# Side-chain chemistry at a nanobody interface with a bacterial SET domain

This site on a bacterial SET domain-containing protein mixes exposed hydrocarbon with charged side chains and polar backbone. A binder must cover the greasy parts without stripping water from polar groups that it cannot pair. Structures and outcomes here are all computed predictions, with nothing measured in a laboratory.

Target sequence: MKKANIQPFFIIRSSSHGLGVFAIKDIKKGHVLFKMTGLIKEAPTRTSVQVGKHKHIEDRLAGFVNHSCHPTARIAKRAKSLISLRDVHKGDEVTFNYNKNEDKLAAPFKCDCCNKTICGRRNRRRQ

Starting nanobody: EVQLVESGGGVVQPGGSLRLSCVASRIDFSSAYMAWYRQTPGNQRDWLATIAFDDFTIYADSVKGRFTVSRDNAKNTVYLQMNSLRPEDTALYYCRDRFPSYWGQGTLVTVSS

Structure prediction before any mutation:
Amino acid sequence: MKKANIQPFFIIRSSSHGLGVFAIKDIKKGHVLFKMTGLIKEAPTRTSVQVGKHKHIEDRLAGFVNHSCHPTARIAKRAKSLISLRDVHKGDEVTFNYNKNEDKLAAPFKCDCCNKTICGRRNRRRQ
Amino acid sequence: EVQLVESGGGVVQPGGSLRLSCVASRIDFSSAYMAWYRQTPGNQRDWLATIAFDDFTIYADSVKGRFTVSRDNAKNTVYLQMNSLRPEDTALYYCRDRFPSYWGQGTLVTVSS
């Protein structure tokens, strides 16, 4: 492997929509993908992942994990871990649904695939 | 909304160097992941380098060892130092944060003898 590895089974790679986190081996549904170990802050940042009420973790690898409306993973908040929602094959991108996990995003955006505003649990079809 | 202004492009001979700058506004820059891309006509934009909020850097294989990304949070600026330039580095260069946003005008780099 010539790509930078932050975790043993995942790499950061380019895609058509920017950088993302990709599996380098097959992982069965319902397994821990990786545990987040960064600093916890009280407010969200552009790259943080919510792990509790007023708890937002800045984990370098998780900061590269993209949103999907049809994600491969979810956040297990108490465990501070990403858990597979389906079988993840080598080369598959790790994603979670930001609108399901986050109360409020620091930097809302529109999803390219469905045109939904991605702003957190206040997900709405229109503003 | 985020505004990103690239600069520092120009004409340089093979083996030369250039430093590109990108000034960001309307962004929480200190927590942003900033990235550089380039594009040649008729092709998709290629990712080159990213710098994380904690100065961790990652590079595409094609530029590793020749290009260096850095940031200055006081100036809301990300830089791309390009050394040992080759004709195939000729492209329009863009910066952006890692989330979906506008592509700006870019800054043109031409490497020719």

Numbering is sequential along each chain and follows no antibody scheme. Initially, the binder's CDR1 loop reaches target Thr45, Arg46, Thr47 and Phe64, while CDR2 meets target Ile12, Leu19, Arg60 and Phe64. CDR3 contacts include target Arg46, Tyr98 and Phe109. Every mutation is made in the binder, on the running best.

## The CDR1 and CDR3 contacts

Tyr33Asn ranks better than the starting design and becomes the running best. The tyrosine lies against target Thr47, Gly63 and Phe64 and hydrogen-bonds to the Arg60 backbone, whereas asparagine keeps only the Phe64 contact. However, binder Ala52 now reaches target Phe64, and binder Phe53 reaches target Thr47. Removing the bulky ring probably lets CDR2 settle closer.

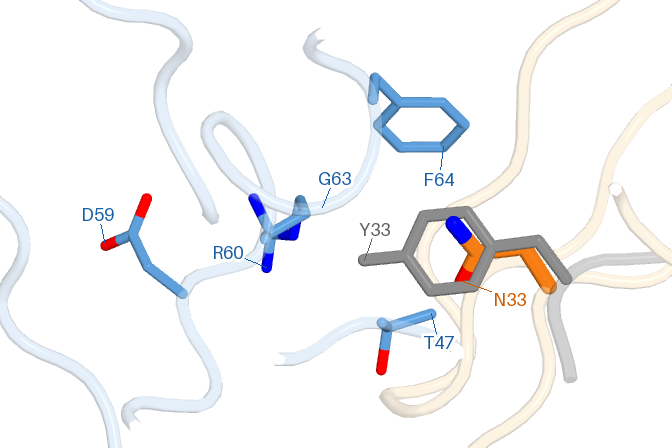
Tyr33Asn, with the old side chain in gray, the new one in orange, and target residues including Thr47, Arg60, Gly63 and Phe64 in blue. Each close-up shows one of several predicted models, with close polar atoms joined by dashes; the discussion ignores those that don't recur across predictions.

With Asp97Trp, predicted affinity falls sharply. The CDR3 aspartate forms a salt bridge with target Arg46, and the mutant cannot be placed reliably on the target. Lost charge pairing and the bulk of the indole are both plausible causes.

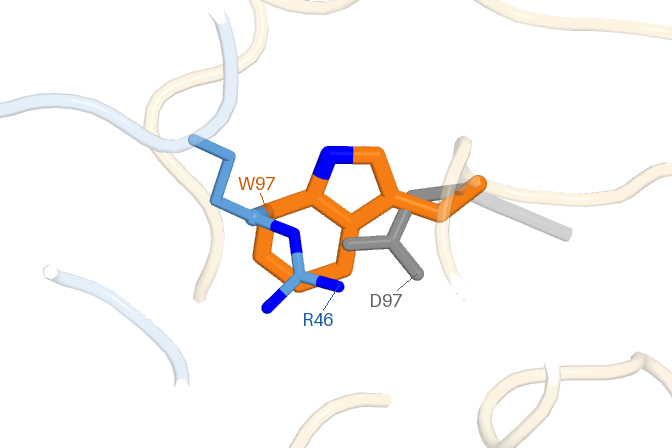
Asp97Trp beside target Arg46.

Ile27Lys/Asp97Glu ranks worse. Glutamate preserves the bridge to target Arg46, but the CDR1 lysine loses isoleucine's contact with that arginine and finds no lasting partner. Target Arg46 also gains a bridge to binder Asp28 while coming near the like charge of binder Arg26. Lost packing and repulsion may outweigh the new pairing, though neither mutation is tested alone.

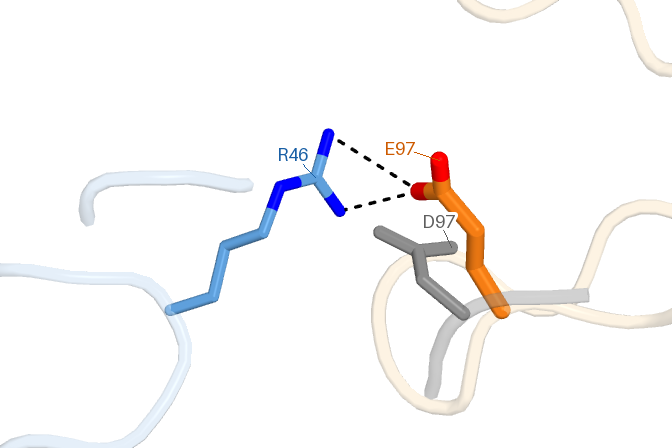
Asp97Glu beside target Arg46.

## The CDR2 face

Predicted binding is much weaker for Asp54Tyr/Ile58Asn. In the running best, binder Asp54 pairs with target Arg60 and binder Ile58 rests on target Ile12. The mutant, which has no dependable modelled position, gives up both a charge and a hydrophobic side chain, and either loss could be responsible.

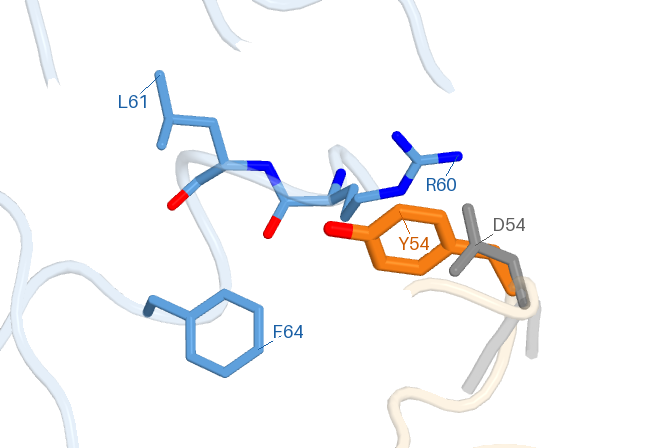
Asp54Tyr laid onto the earlier design's pose, with target Arg60, Leu61 and Phe64.

Phe53Trp/Asp97Arg ranks far worse, and its docking is uncertain. Binder Phe53 normally fits against target Thr47, Glu58, Asp59 and Arg60, where a larger ring may be crowded. At binder position 97, arginine replaces the acidic partner of target Arg46 with a potentially repulsive charge.

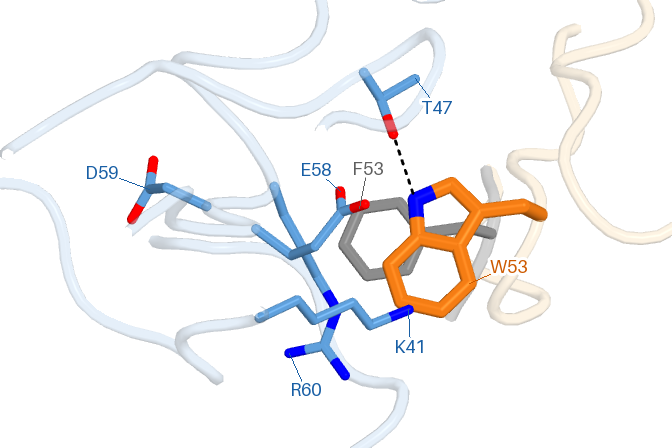
Phe53Trp among target Lys41, Thr47, Glu58, Asp59 and Arg60.

For Phe53Tyr alone, predicted affinity decreases greatly. Only a hydroxyl is added to the ring that meets target Thr47 and Glu58 through Arg60, yet no convincing complex emerges. The hydroxyl may lack room or a hydrogen-bond partner.

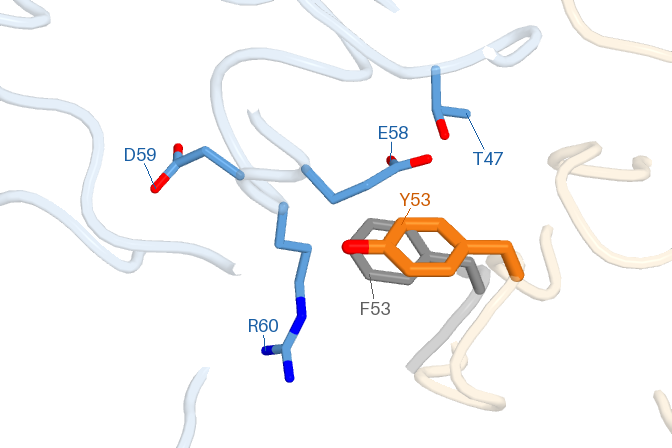
Phe53Tyr with target Thr47, Glu58, Asp59 and Arg60.

Phe53Asn/Asp54Arg makes predicted binding far weaker and leaves the binding geometry unresolved. Asparagine lacks the broad surface of the phenyl ring, and arginine puts a positive charge where aspartate pairs with target Arg60. Both changes plausibly contribute.

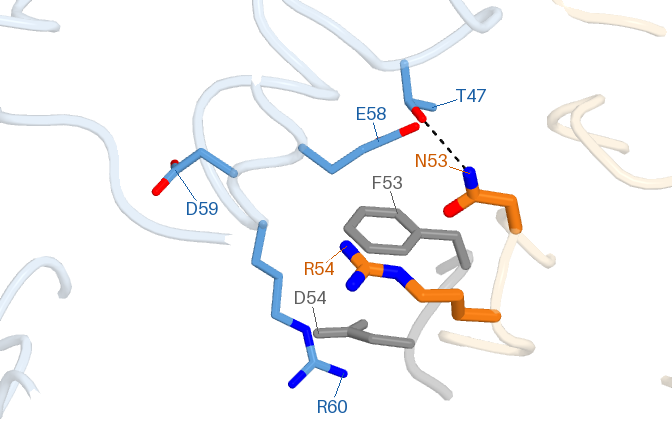
Phe53Asn/Asp54Arg with target Thr47, Glu58, Asp59 and Arg60.

The Phe53Tyr/Arg98Lys mutant ranks worse. Tyrosine retains target Thr47, Glu58 and Arg60 but loses Asp59. In CDR3, lysine keeps arginine's hydrogen bonds to target Tyr98 and the Gly63 and Val65 backbone, but drops the one to target Asn66, perhaps because an amine spans fewer partners than a guanidinium. The contacts do not explain why this pair suffers less than Phe53Tyr alone.

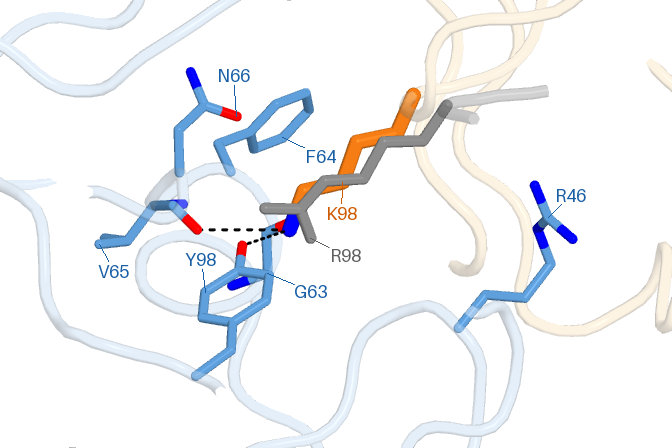
Arg98Lys with target residues including Gly63, Val65, Asn66 and Tyr98.

Predicted affinity falls steeply with Ile58Ser, and the binder's placement becomes unreliable. Small, polar serine is a poor substitute for the hydrocarbon covering target Ile12, which suggests that this hydrophobic contact matters.

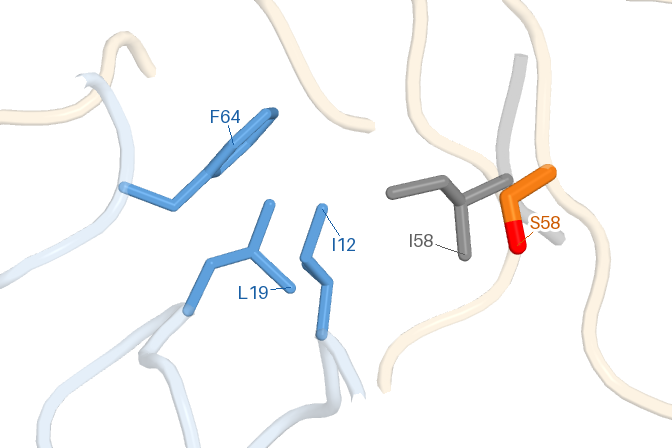
Ile58Ser near target Ile12, Leu19 and Phe64.

Thr50Lys ranks far worse. Threonine sits against target Leu19 and Phe64, whereas the mutant has no well-defined bound arrangement. A long, charged side chain is probably costly to bury against these nonpolar residues.

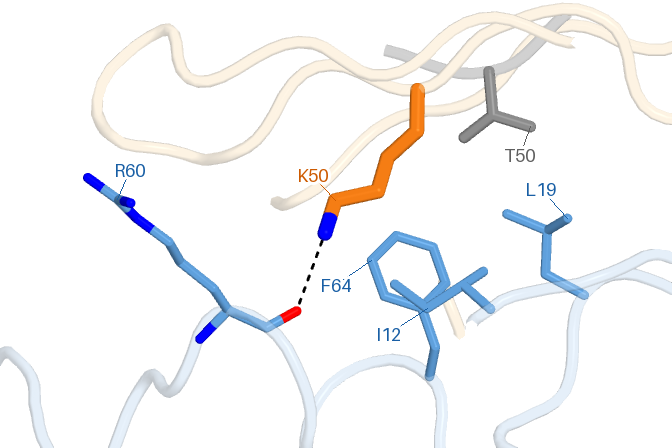
Thr50Lys with target Ile12, Leu19, Arg60 and Phe64.

Ile27Tyr/Ala52Leu brings a large decrease in predicted affinity, with no trustworthy model of the complex. Binder Ile27 touches target Arg46, and the methyl of binder Ala52 meets target Phe64. Both replacements add bulk that could hold the surfaces apart, and their effects cannot be separated.

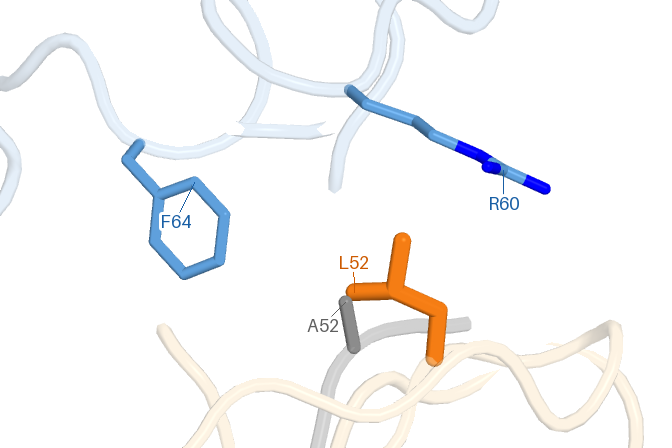
Ala52Leu beside target Arg60 and Phe64.

With Phe56Tyr/Ile58Lys, predicted binding is much weaker and the orientation is in doubt. Binder Phe56 normally leans on target Arg60, and binder Ile58 on target Ile12. A penalty for charging the latter contact would agree with Ile58Ser, although the added hydroxyl may also matter.

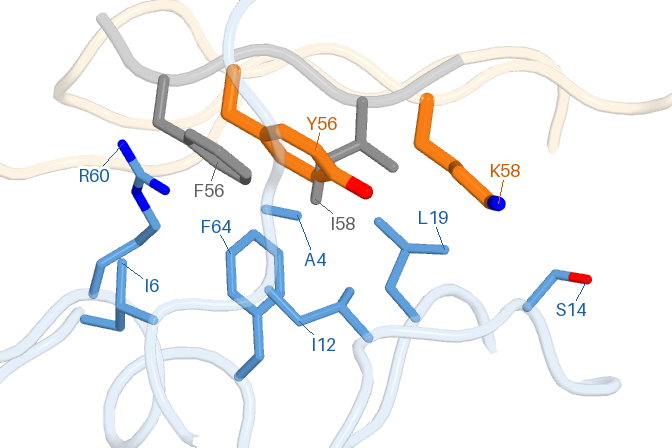
Phe56Tyr/Ile58Lys with target residues including Ile6, Ile12, Leu19 and Arg60.

## Around target Phe64 and Arg60

Asn33Leu ranks worse. Leucine keeps target Phe64 and adds Thr47, while binder Asp97 gains packing against target Arg46. However, binder Thr50 and Ala52 both lose target Phe64, and binder Ser31 loses its backbone hydrogen bond to target Thr47. Like the original tyrosine, leucine seems to make contacts at its neighbours' expense.

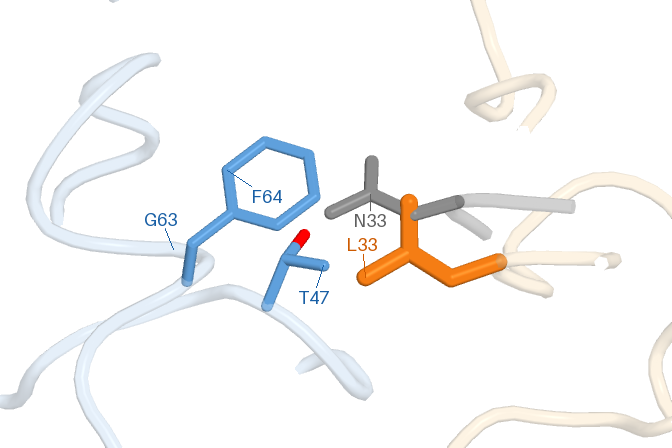
Asn33Leu with target Thr47, Gly63 and Phe64.

Predicted affinity rises with Thr50Val/Phe99Leu, and both mutations join the running best. Valine keeps threonine's contacts with target Leu19 and Phe64, swapping a hydroxyl for a methyl that may better suit this greasy patch. In CDR3, phenylalanine's packing against target Arg46 and Phe109 gives way to glancing contacts with Arg46 and Ala107, and binder Arg98 loses its hydrogen bond to the target Val65 backbone. Valine offers the simpler explanation, but neither mutation can be credited alone.

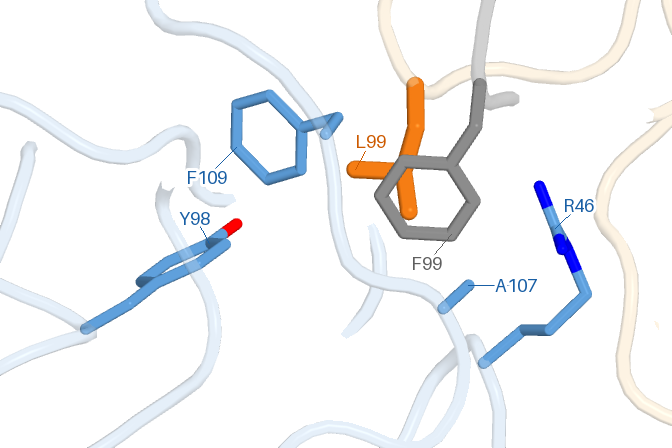
Phe99Leu among target Arg46, Tyr98, Ala107 and Phe109.

Asp28Pro/Asp54Phe ranks far worse and yields no clear binding mode. Binder Asp28 only brushes target Thr45 and Arg46, though proline could reshape CDR1. Phenylalanine removes the salt bridge to target Arg60, a loss shared with the earlier replacements of binder Asp54.

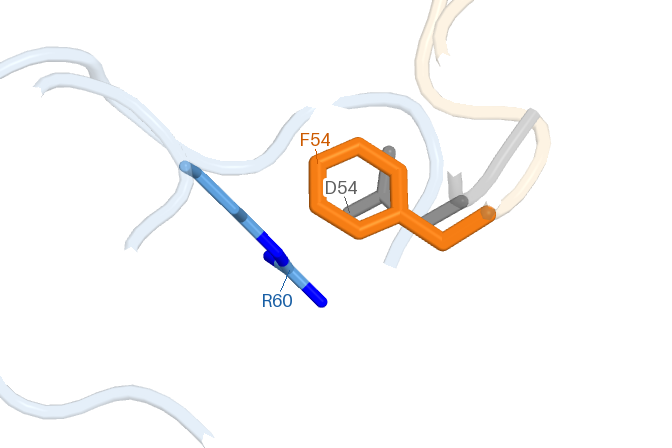
Asp54Phe beside target Arg60.

For Asn33Asp, predicted affinity decreases sharply, and the complex is no longer modelled with confidence. Aspartate has nearly the shape of the asparagine lying on target Phe64, so the likely cost is burying a negative charge beside that ring.

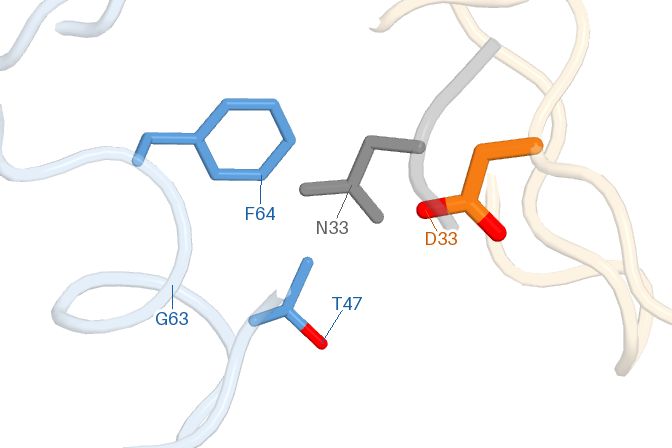
Asn33Asp with target Thr47, Gly63 and Phe64.

## The flanks of the site

Ser31Thr weakens predicted binding. Both CDR1 residues touch target Thr45 and make a backbone hydrogen bond to target Thr47, but threonine loses serine's bond to the target Arg46 backbone. Its extra methyl may turn the hydroxyl away.

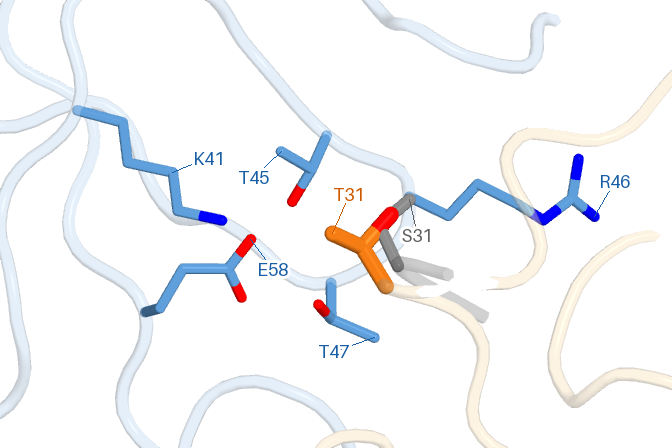
Ser31Thr with target residues including Thr45, Arg46 and Thr47.

Ile58Leu increases predicted affinity and is carried forward. Both isomers rest on target Ile12, so the contacts alone do not explain the gain. Moving the branch point may give a closer hydrophobic fit.

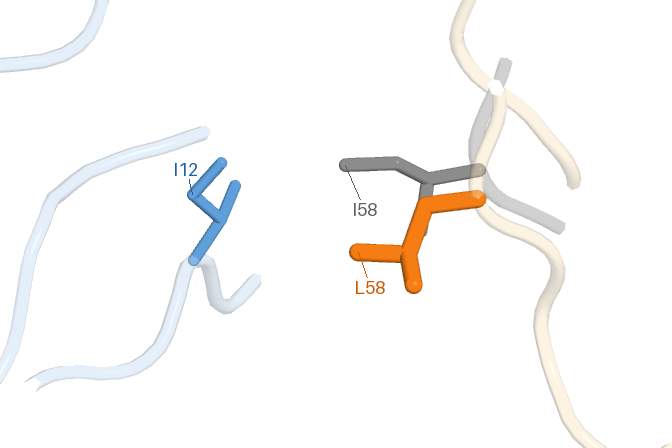
Ile58Leu beside target Ile12.

Asp54Ser/Phe56Trp ranks far worse, with no reliable placement on the target. Both original residues contact target Arg60, the aspartate through a salt bridge. Serine cannot supply that charge, and tryptophan may be too large, though their shares of the loss are unknown.

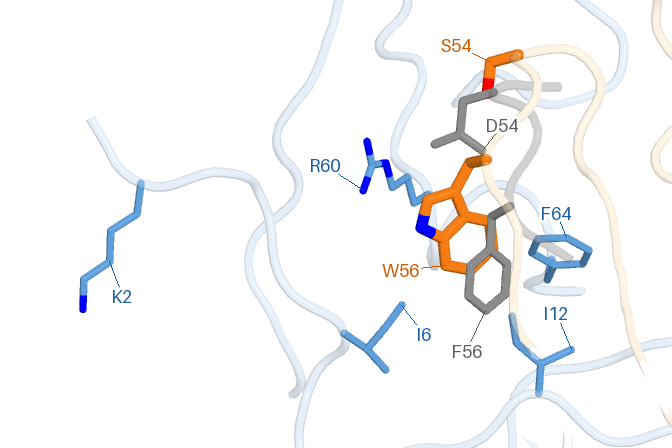
Asp54Ser/Phe56Trp with target residues including Ile6, Ile12, Arg60 and Phe64.

## The interface as a whole

The overall best design carries Tyr33Asn/Thr50Val/Ile58Leu/Phe99Leu. It ranks far better than the start, and its interface is predicted with moderate confidence. In this model, binder Asn33 also hydrogen-bonds to the target Gly63 backbone, binder Leu99 lies against target Phe109, and binder Arg98 retains its bond to target Tyr98.

Final nanobody: EVQLVESGGGVVQPGGSLRLSCVASRIDFSSANMAWYRQTPGNQRDWLAVIAFDDFTLYADSVKGRFTVSRDNAKNTVYLQMNSLRPEDTALYYCRDRLPSYWGQGTLVTVSS

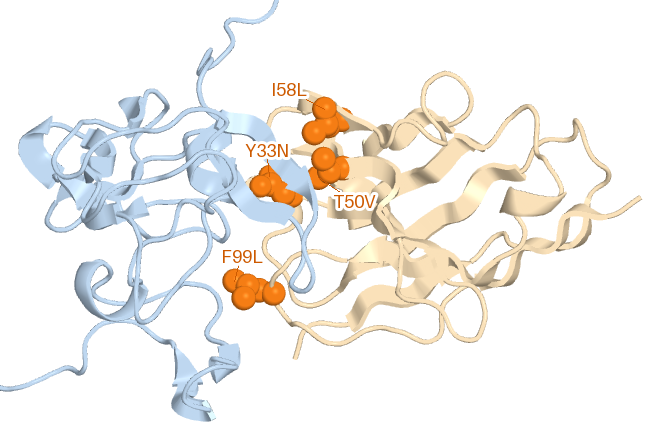
The final complex, with the target in pale blue, the binder in pale orange and the side chains that differ from the start as orange spheres.

The predictions favor compact, uncharged binder residues against the target's Leu19 and Phe64 patch: asparagine at 33, valine at 50 (tested only alongside leucine at 99) and the original alanine at 52. Binder position 58 is best aliphatic, preferably leucine, to cover target Ile12. Around these, the preferred binder keeps serine at 31 and arginine at 98 for hydrogen bonds, phenylalanines at 53 and 56 for packing, and aspartates at 54 and 97 to pair with target Arg60 and Arg46. Evidence at binder positions 52, 54, 56 and 98 comes only from paired mutations. The predictions disfavor removing either acid, adding bulk at binder positions 31, 33 or 53, and placing charge against the target's hydrophobic patch.